# Nanobody substitutions at the C-terminal strand of a CdiA domain

A lysine one residue from the end of the chain marked the binding site on the target, a tRNA nuclease CdiA C-terminal domain-containing protein from Bacillota. All structures and outcomes here reflect how a predictive model saw the interface, and none was measured in a laboratory.

Target sequence: MTGSLEGLTAAEKTVINDLTTVGKNVEIIPKTTATKTPDFLVNGVKTELKSLENPNLNTAITRIQKGFKQGAEVVIIDARQAGLTAEQASQVLTRASGTYEGKLLPGKVEIWTVEGIIKG

Starting nanobody: EVQLVESGGGVVQPGGSLRLSCAASGFTIKYSVMYWYRQAAGIERELIASISAAGGTKYVDSVKGRFTISRDNSENTMYLQMNSLRAEDTGLYYCASDNMRSWTIWDEDDYYWGQGTLVTVSS

A model of the two together, with the target as the first chain:
Amino acid sequence: MTGSLEGLTAAEKTVINDLTTVGKNVEIIPKTTATKTPDFLVNGVKTELKSLENPNLNTAITRIQKGFKQGAEVVIIDARQAGLTAEQASQVLTRASGTYEGKLLPGKVEIWTVEGIIKG
Amino acid sequence: EVQLVESGGGVVQPGGSLRLSCAASGFTIKYSVMYWYRQAAGIERELIASISAAGGTKYVDSVKGRFTISRDNSENTMYLQMNSLRAEDTGLYYCASDNMRSWTIWDEDDYYWGQGTLVTVSS
């Protein structure tokens, strides 16, 4: 892990710690006036890290869309605290995919649930 | 116990067709991204096609228009329809699936893997 944890949320720090624990290299690019939020590189790949507080599927879909619009190649949504089920995470991925041509997400998505990691 | 079992490989002439199947057991493919890889002798496996849980497909350029990946969640099976086969398509074809129990992101070492089915394209 490189960069500073200063100014990151507890939720962001949790995701970063979990990624680092499993051997991923996390680089933190600090926010600027232009970027308002920090960028993250996971093994060199631009990754959006978000946590979901409530099991609101529309919120998760919007965050996936925003992450890709901002140039992320991977979007991670930590939904473990929200209590999202594997079925609900699958519905998020299906509905998000449906908003793109060919029903194909423009990058990779991980939704972290207590039942496992649902990938799209 | 998790298994992926490929079938449908064989010997075919150039221009011919084959349909590969990948039958899964021990887990449901419903939530998984599914993949076909191929490995020619002496080189690394290469990803050739993928299909998301939502049915979105991706192909490498060398197979676009000739190969079609599909899935049937009710049969827990993925398919690869291979048309207009060429000699360079010869190789061992593997199916693979995301592993929901893996904590880590997007690592091929964590996928479930089949044992492969051999496709030989020769005149």
């Amino acid at each position: 892990m490189t960069g500073s944890l200063e100014g990151l949320t507890a939720a962001e720090k949790t995701v970063i710690n979990d990624l680092t624990t499993v051997g991923k290299n996390v680089e933190i690019i600090p926010k600027t006036t232009a970027t308002k939020t920090p960028d993250f590189l996971v093994n060199g790949v631009k990754t959006e890290l978000k946590s979901l507080e409530n099991p609101n599927l529309n919120t998760a879909i919007t965050r996936i869309q925003k992450g890709f619009k901002q140039g992320a190649e991977v979007v991670i949504i930590d939904a473990r605290q929200a209590g999202l089920t594997a079925e609900q995470a699958s519905q998020v991925l299906t509905r998000a995919s449906g908003t793109y041509e060919g029903k194909l997400l423009p990058g990779k998505v991980e939704i972290w649930t207590v039942e496992g990691i649902i990938k799209g | 116990e998790v298994q992926l079992v490929e079938s449908g490989g064989g010997v075919v002439q150039p221009g011919g067709s084959l349909r590969l199947s990948c039958a899964a057991s021990g887990f449901t493919i419903k939530y998984s991204v599914m993949y076909w890889y191929r490995q020619a002798a002496g080189i690394e496996r290469e990803l050739i096609a993928s299909i998301s849980a939502a049915g979105g497909t991706k192909y490498v350029d060398s197979v676009k228009g000739r190969f079609t990946i599909s899935r049937d969640n009710s049969e827990n099976t993925m398919y690869l329809q291979m048309n207009s086969l060429r000699a360079e398509d010869t190789g061992l074809y593997y199916c693979a699936s995301d592993n929901m129990r893996s904590w880590t992101i997007w690592d091929e070492d964590d996928y479930y893997w089949g044992q492969g089915t051999l496709v030989t394209v020769s005149s």

Residues are numbered sequentially along each chain, not by an antibody scheme. Initially, the binder's CDR3 lay along the target strand carrying that lysine, Lys119, while CDR1 and CDR2 met the helix bearing Glu87 and Thr94. Each step was compared with the parent, the best design up to that point.

## CDR3 and CDR1 around the terminal strand

Step 1 made Arg101→Tyr in CDR3, where the arginine had no consistent contact with the target. The variant ranked better and became the parent. The tyrosine only grazed target Glu115, while binder Thr104 gained a hydrogen bond to target Lys119, so the benefit may have come indirectly, through the loop's conformation.

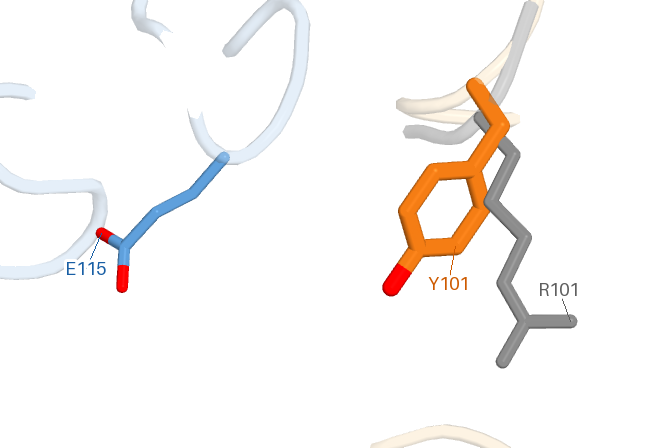
Arg101→Tyr near target Glu115, with the old side chain in gray, the new one in orange and the target in blue. Only one of the repeated predictions is pictured each time, with dashes for its possible hydrogen bonds; the text follows the consensus of the predictions, so the two can differ.

Step 2 combined Trp103→Ile + Ile105→Ser. The tryptophan had rested on target Val22, Arg80, Trp112 and Ile117, and the isoleucine on Val42, Val74 and Ile76, with a backbone hydrogen bond to Glu110. The ranking was essentially unchanged, and the parent was kept. Ile103 retained all its predecessor's partners except Arg80, Ser105 merely brushed target Lys119, and binder Met100 lost its packing on target Gly116. This parent apparently tolerated the pair of smaller side chains.

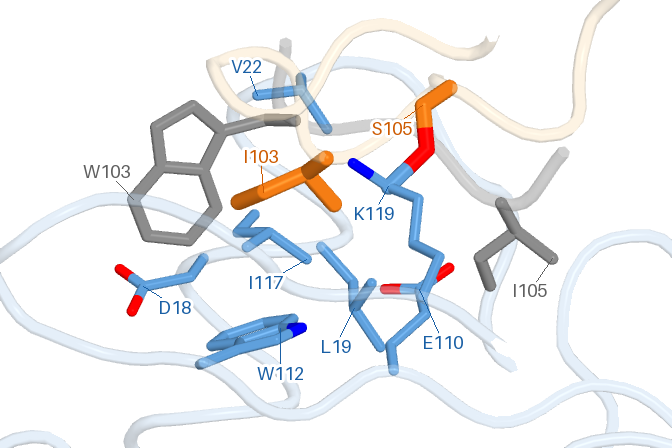
Trp103→Ile + Ile105→Ser, with target Val22, Glu110, Trp112, Ile117 and Lys119.

In step 3, Val33→Tyr replaced a CDR1 valine lying against the target's terminal Gly120. The substitution was computed to be unfavorable and was dropped. Tyrosine still met Gly120, so the contacts offered no explanation, although the ring may have been too bulky there.

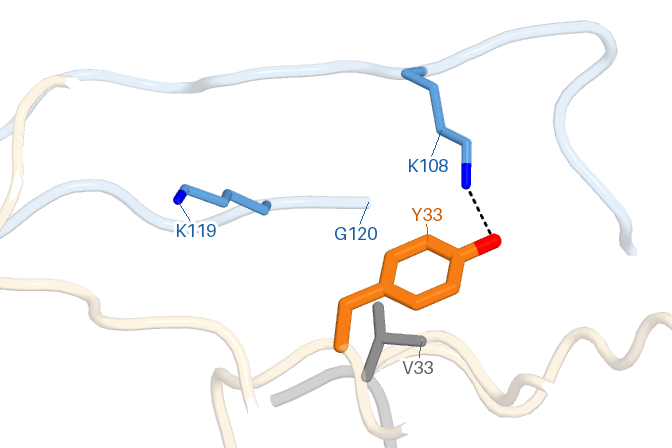
Val33→Tyr beside target Lys108, Lys119 and Gly120.

Step 4 introduced Met100→Ile in CDR3. The methionine had packed against target Gly116 and Ile118 while its main chain hydrogen-bonded to that of Ile117. The variant ranked far worse and was discarded. The model could no longer place the binder reliably. Possibly a β-branched side chain fitted poorly where flexible methionine had lain along the strand.

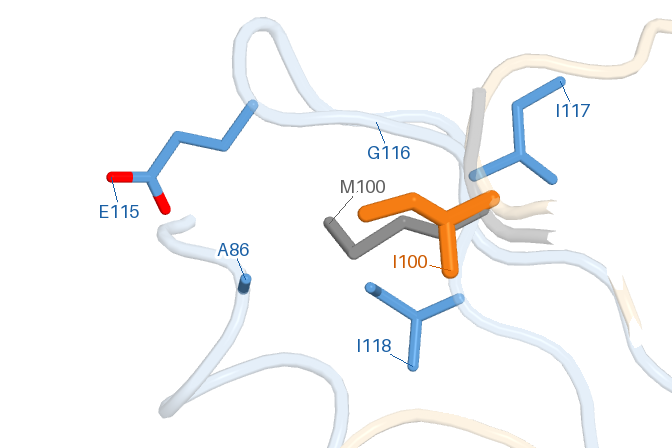
Met100→Ile, with target Ala86 and the stretch from Glu115 to Ile118.

Step 5 paired Val33→Ser + Asn99→Glu, altering the valine on target Gly120 and a CDR3 asparagine with a backbone hydrogen bond to target Lys119. The pair was strongly disfavored by the calculation, and the parent stood. No dependable binding geometry emerged. Lost nonpolar contact or the added charge could have been responsible, but their effects were not separated.

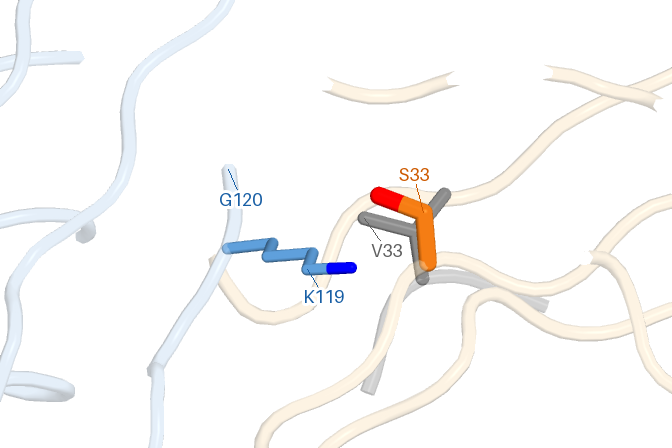
Val33→Ser next to target Lys119 and Gly120.

Step 6 tested Met100→Pro + Trp103→Ile, changing the methionine on the target strand and the tryptophan on the patch around target Trp112. It underperformed in silico and was not retained. Pro100 preserved the main-chain bond to target Ile117 but lost the packing on Gly116 and Ile118, and Ile103 again lost Arg80. Since Ile103 had been tolerated in step 2, proline was the likelier cause, though it was never tested alone.

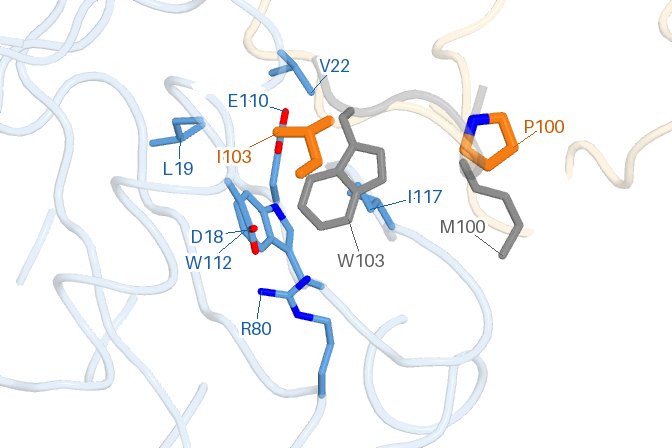
Met100→Pro + Trp103→Ile, with target Val22, Arg80, Trp112 and Ile117.

## CDR2 and the flanks of the site

Step 7 made Ala54→His + Trp106→Tyr. The CDR2 alanine had sat on target Thr94, and the CDR3 tryptophan against target Lys108 and Lys119. The combination ranked worse and was set aside. His54 still touched Thr94 and binder Ile105 gained packing on target Glu110, but Tyr106 reached only Lys108. The smaller ring may have covered the lysines less well, although the histidine could also have contributed.

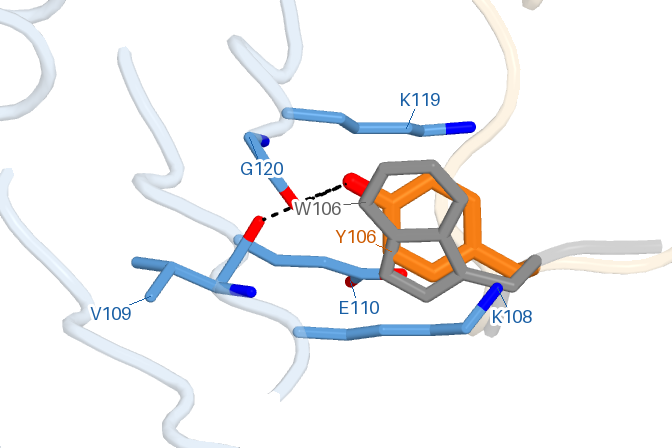
Trp106→Tyr among target Lys108, Glu110, Lys119 and Gly120.

In step 8, Ser52→Asn lengthened a CDR2 residue in marginal contact with target Lys103. The calculation favored it, and it was carried forward. Asn52 hydrogen-bonded to the backbone of Lys103, and binder Ile105 picked up contact with target Glu110. The amide probably spanned a gap that the shorter hydroxyl could not.

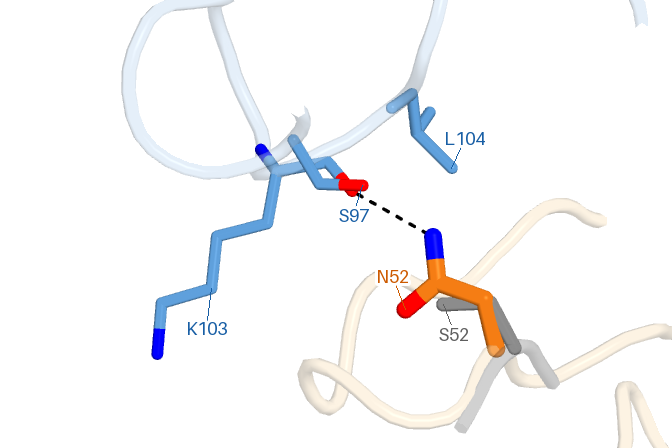
Ser52→Asn, with target Ser97, Lys103 and Leu104.

Step 9, Gly56→Leu, added a side chain where CDR2 skimmed target Gly102, Lys103 and Leu104. It underperformed the new parent by a wide margin in silico and was dropped. The binder's placement became uncertain. Leucine may have crowded the target loop or strained a turn that depended on glycine's flexibility.

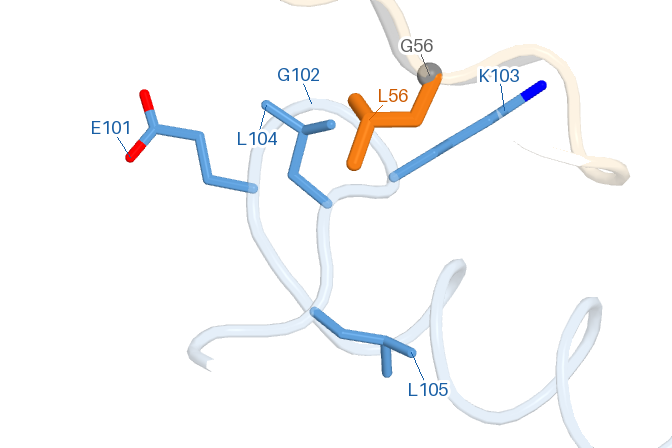
Gly56→Leu laid onto the parent's pose, with target residues Glu101 to Leu105.

## CDR3 and CDR2 at the target helices

Step 10 examined Trp103→Met, where the tryptophan now contacted target Asp18, Val22, Trp112 and Ile117. The variant ranked level with the parent, which stayed in place. Methionine reached the same residues, suggesting that a long nonpolar side chain could cover this largely hydrophobic patch without an aromatic ring.

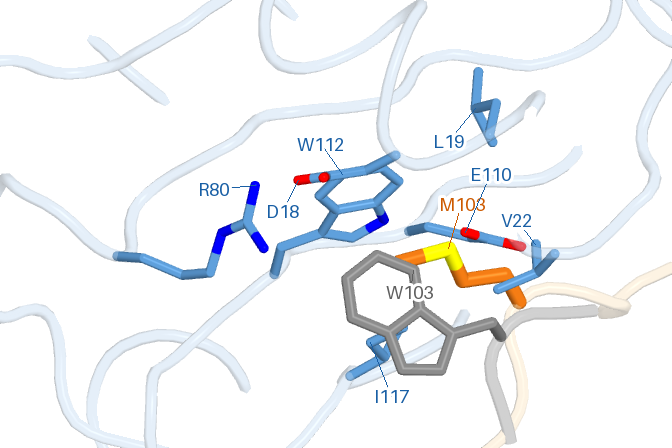
Trp103→Met against target Asp18, Val22, Trp112 and Ile117.

Step 11 made Ser102→Asp at a CDR3 position with a main-chain hydrogen bond to target Lys119. It was computed to be highly unfavorable and was not kept. That bond persisted, and binder Thr104 even gained one to target Lys24, so the contacts did not account for the drop. The cost of partly burying a carboxylate was one possibility.

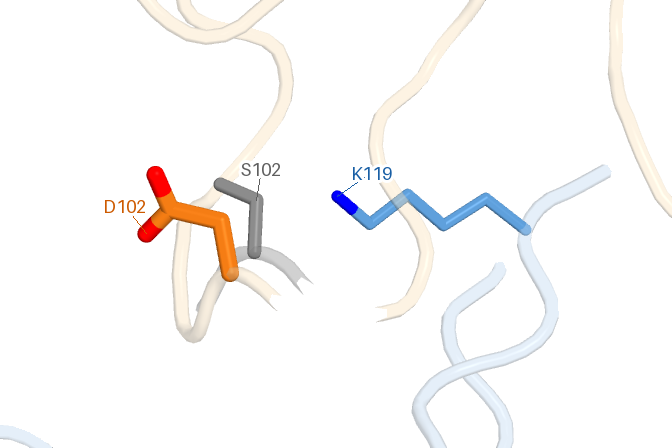
Ser102→Asp beside target Lys119.

Step 12 combined Ala53→Val + Thr104→Gln. The CDR2 alanine had lightly touched target Ser90 and Thr94, and the CDR3 threonine had a backbone hydrogen bond to target Lys119. The variant ranked far better and became the parent. Val53 packed against target Leu93, and Gln104 hydrogen-bonded to the backbone of target Val22.

The surroundings of target Lys119 also changed: binder Val33 packed against it, Tyr35 hydrogen-bonded to it and Asp98 formed a salt bridge. In exchange, binder Tyr31 left target Ile118, Val33 left Gly120, and Asn99 lost its backbone bond to Lys119. Better hydrophobic filling at the helix and fuller enclosure of the lysine plausibly both helped, but neither substitution could be credited alone.

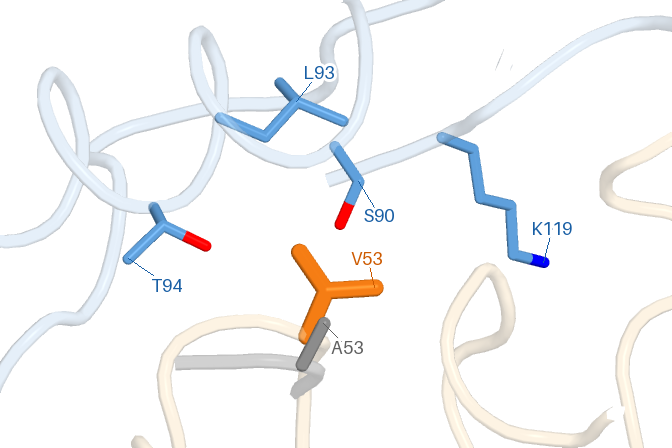
Ala53→Val, with target Ser90, Leu93, Thr94 and Lys119.

## The rim and the CDR3 aromatic residues

Step 13 introduced Thr57→Ile + Tyr101→Leu. The CDR2 threonine had only grazed target Gly102 and Leu104, as the tyrosine had Glu115. The pair was disfavored by the calculation, leaving the parent unchanged. Both new residues stayed peripheral, and binder Trp106 gained contact with target Gly120, but binder Val33, Tyr35 and Asp98 lost their new interactions with Lys119. The penalty therefore seemed indirect.

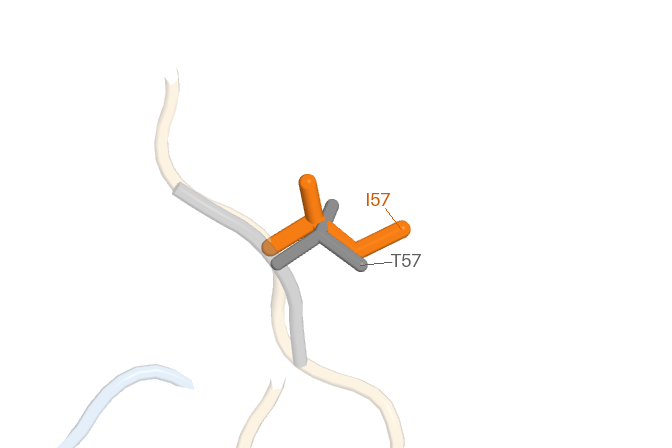
Thr57→Ile, with no target residue near enough to be drawn.

In step 14, Trp106→Lys replaced a tryptophan that lay against target Lys108, Glu110 and Lys119 and hydrogen-bonded to Glu110. The variant ranked worse and was discarded. Lys106 placed a positive charge near Lys119, which lost the same interactions as in step 13, while binder Tyr31 and Val33 returned to target Ile118 and Gly120. Repulsion and the loss of the broad ring were likely causes, the latter consistent with step 7.

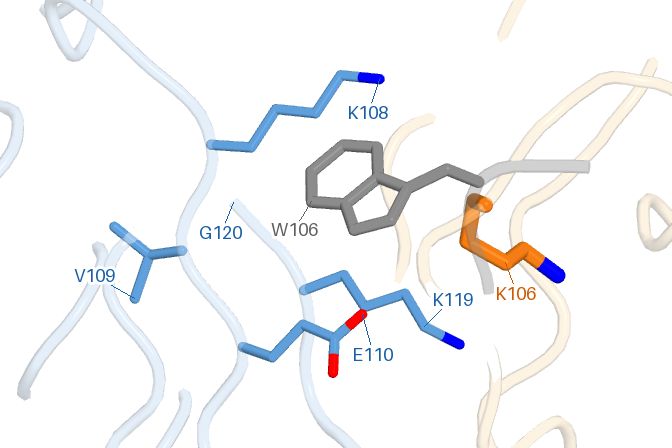
Trp106→Lys among target Lys108, Glu110, Lys119 and Gly120.

Step 15 tested Trp103→Ile alone. Here the tryptophan covered target Val22, Trp112 and Ile117 and made a backbone hydrogen bond to Lys24. The variant underperformed in silico and was not adopted. Isoleucine kept the packing but not that bond. Binder Tyr31, Val33 and Asn99 reverted to their earlier contacts, Tyr35 lost its bond to target Lys119, and Lys58 left target Leu104. Given the neutral result of step 2, the cost of isoleucine probably depended on the surrounding sequence.

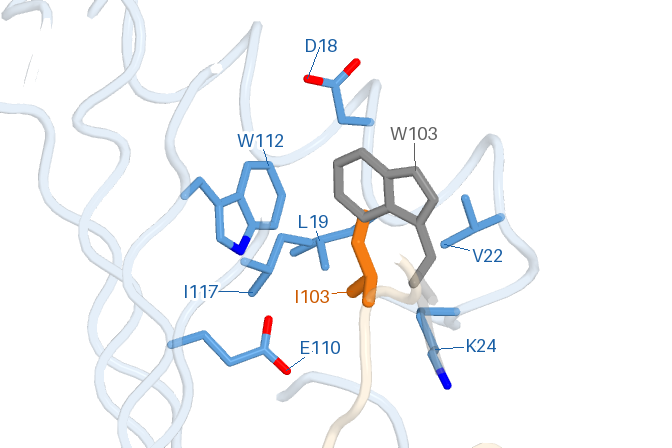
Trp103→Ile, with target Val22, Lys24, Trp112 and Ile117.

## The whole interface

The best design carried Ser52→Asn + Ala53→Val + Arg101→Tyr + Thr104→Gln. It ranked far better than the start, and its interface was predicted with confidence.

Final nanobody: EVQLVESGGGVVQPGGSLRLSCAASGFTIKYSVMYWYRQAAGIERELIASINVAGGTKYVDSVKGRFTISRDNSENTMYLQMNSLRAEDTGLYYCASDNMYSWQIWDEDDYYWGQGTLVTVSS

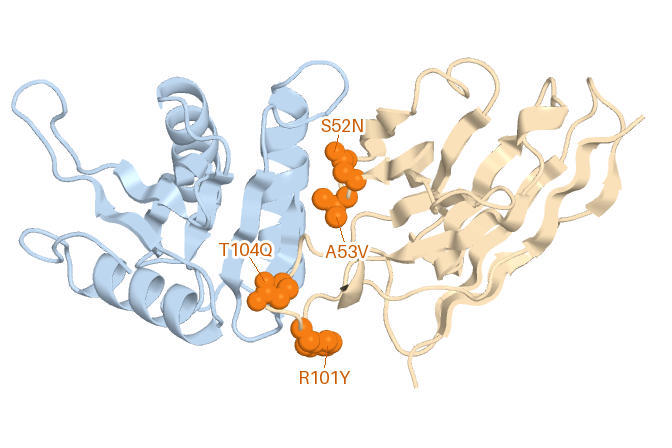
The final complex, with the target in pale blue, the binder in pale orange and side chains that differ from the start as orange spheres.

The predictions favored a binder that surrounded target Lys119 with a compact nonpolar Val33, a hydrogen-bonding Tyr35, an acidic Asp98 and a broad Trp106, while a flexible Met100 paired with the target strand at Ile117. Binder position 103 suited a large hydrophobic residue, with methionine matching tryptophan where tested. In CDR2, an amide at 52 reached the target's Lys103 backbone, and glycine was preferred at 56. Binder Val53 and Gln104 were favored as a pair, and tyrosine outranked arginine at 101. Binder Lys30 and Tyr31 engaged target Glu87 but were never varied.

The calculations argued most strongly against isoleucine at binder position 100, leucine at 56, aspartate at 102 and the Ser33 and Glu99 pair. They also disfavored tyrosine at 33, lysine at 106 and, in the final background, isoleucine at 103 or other changes that loosened the enclosure of target Lys119.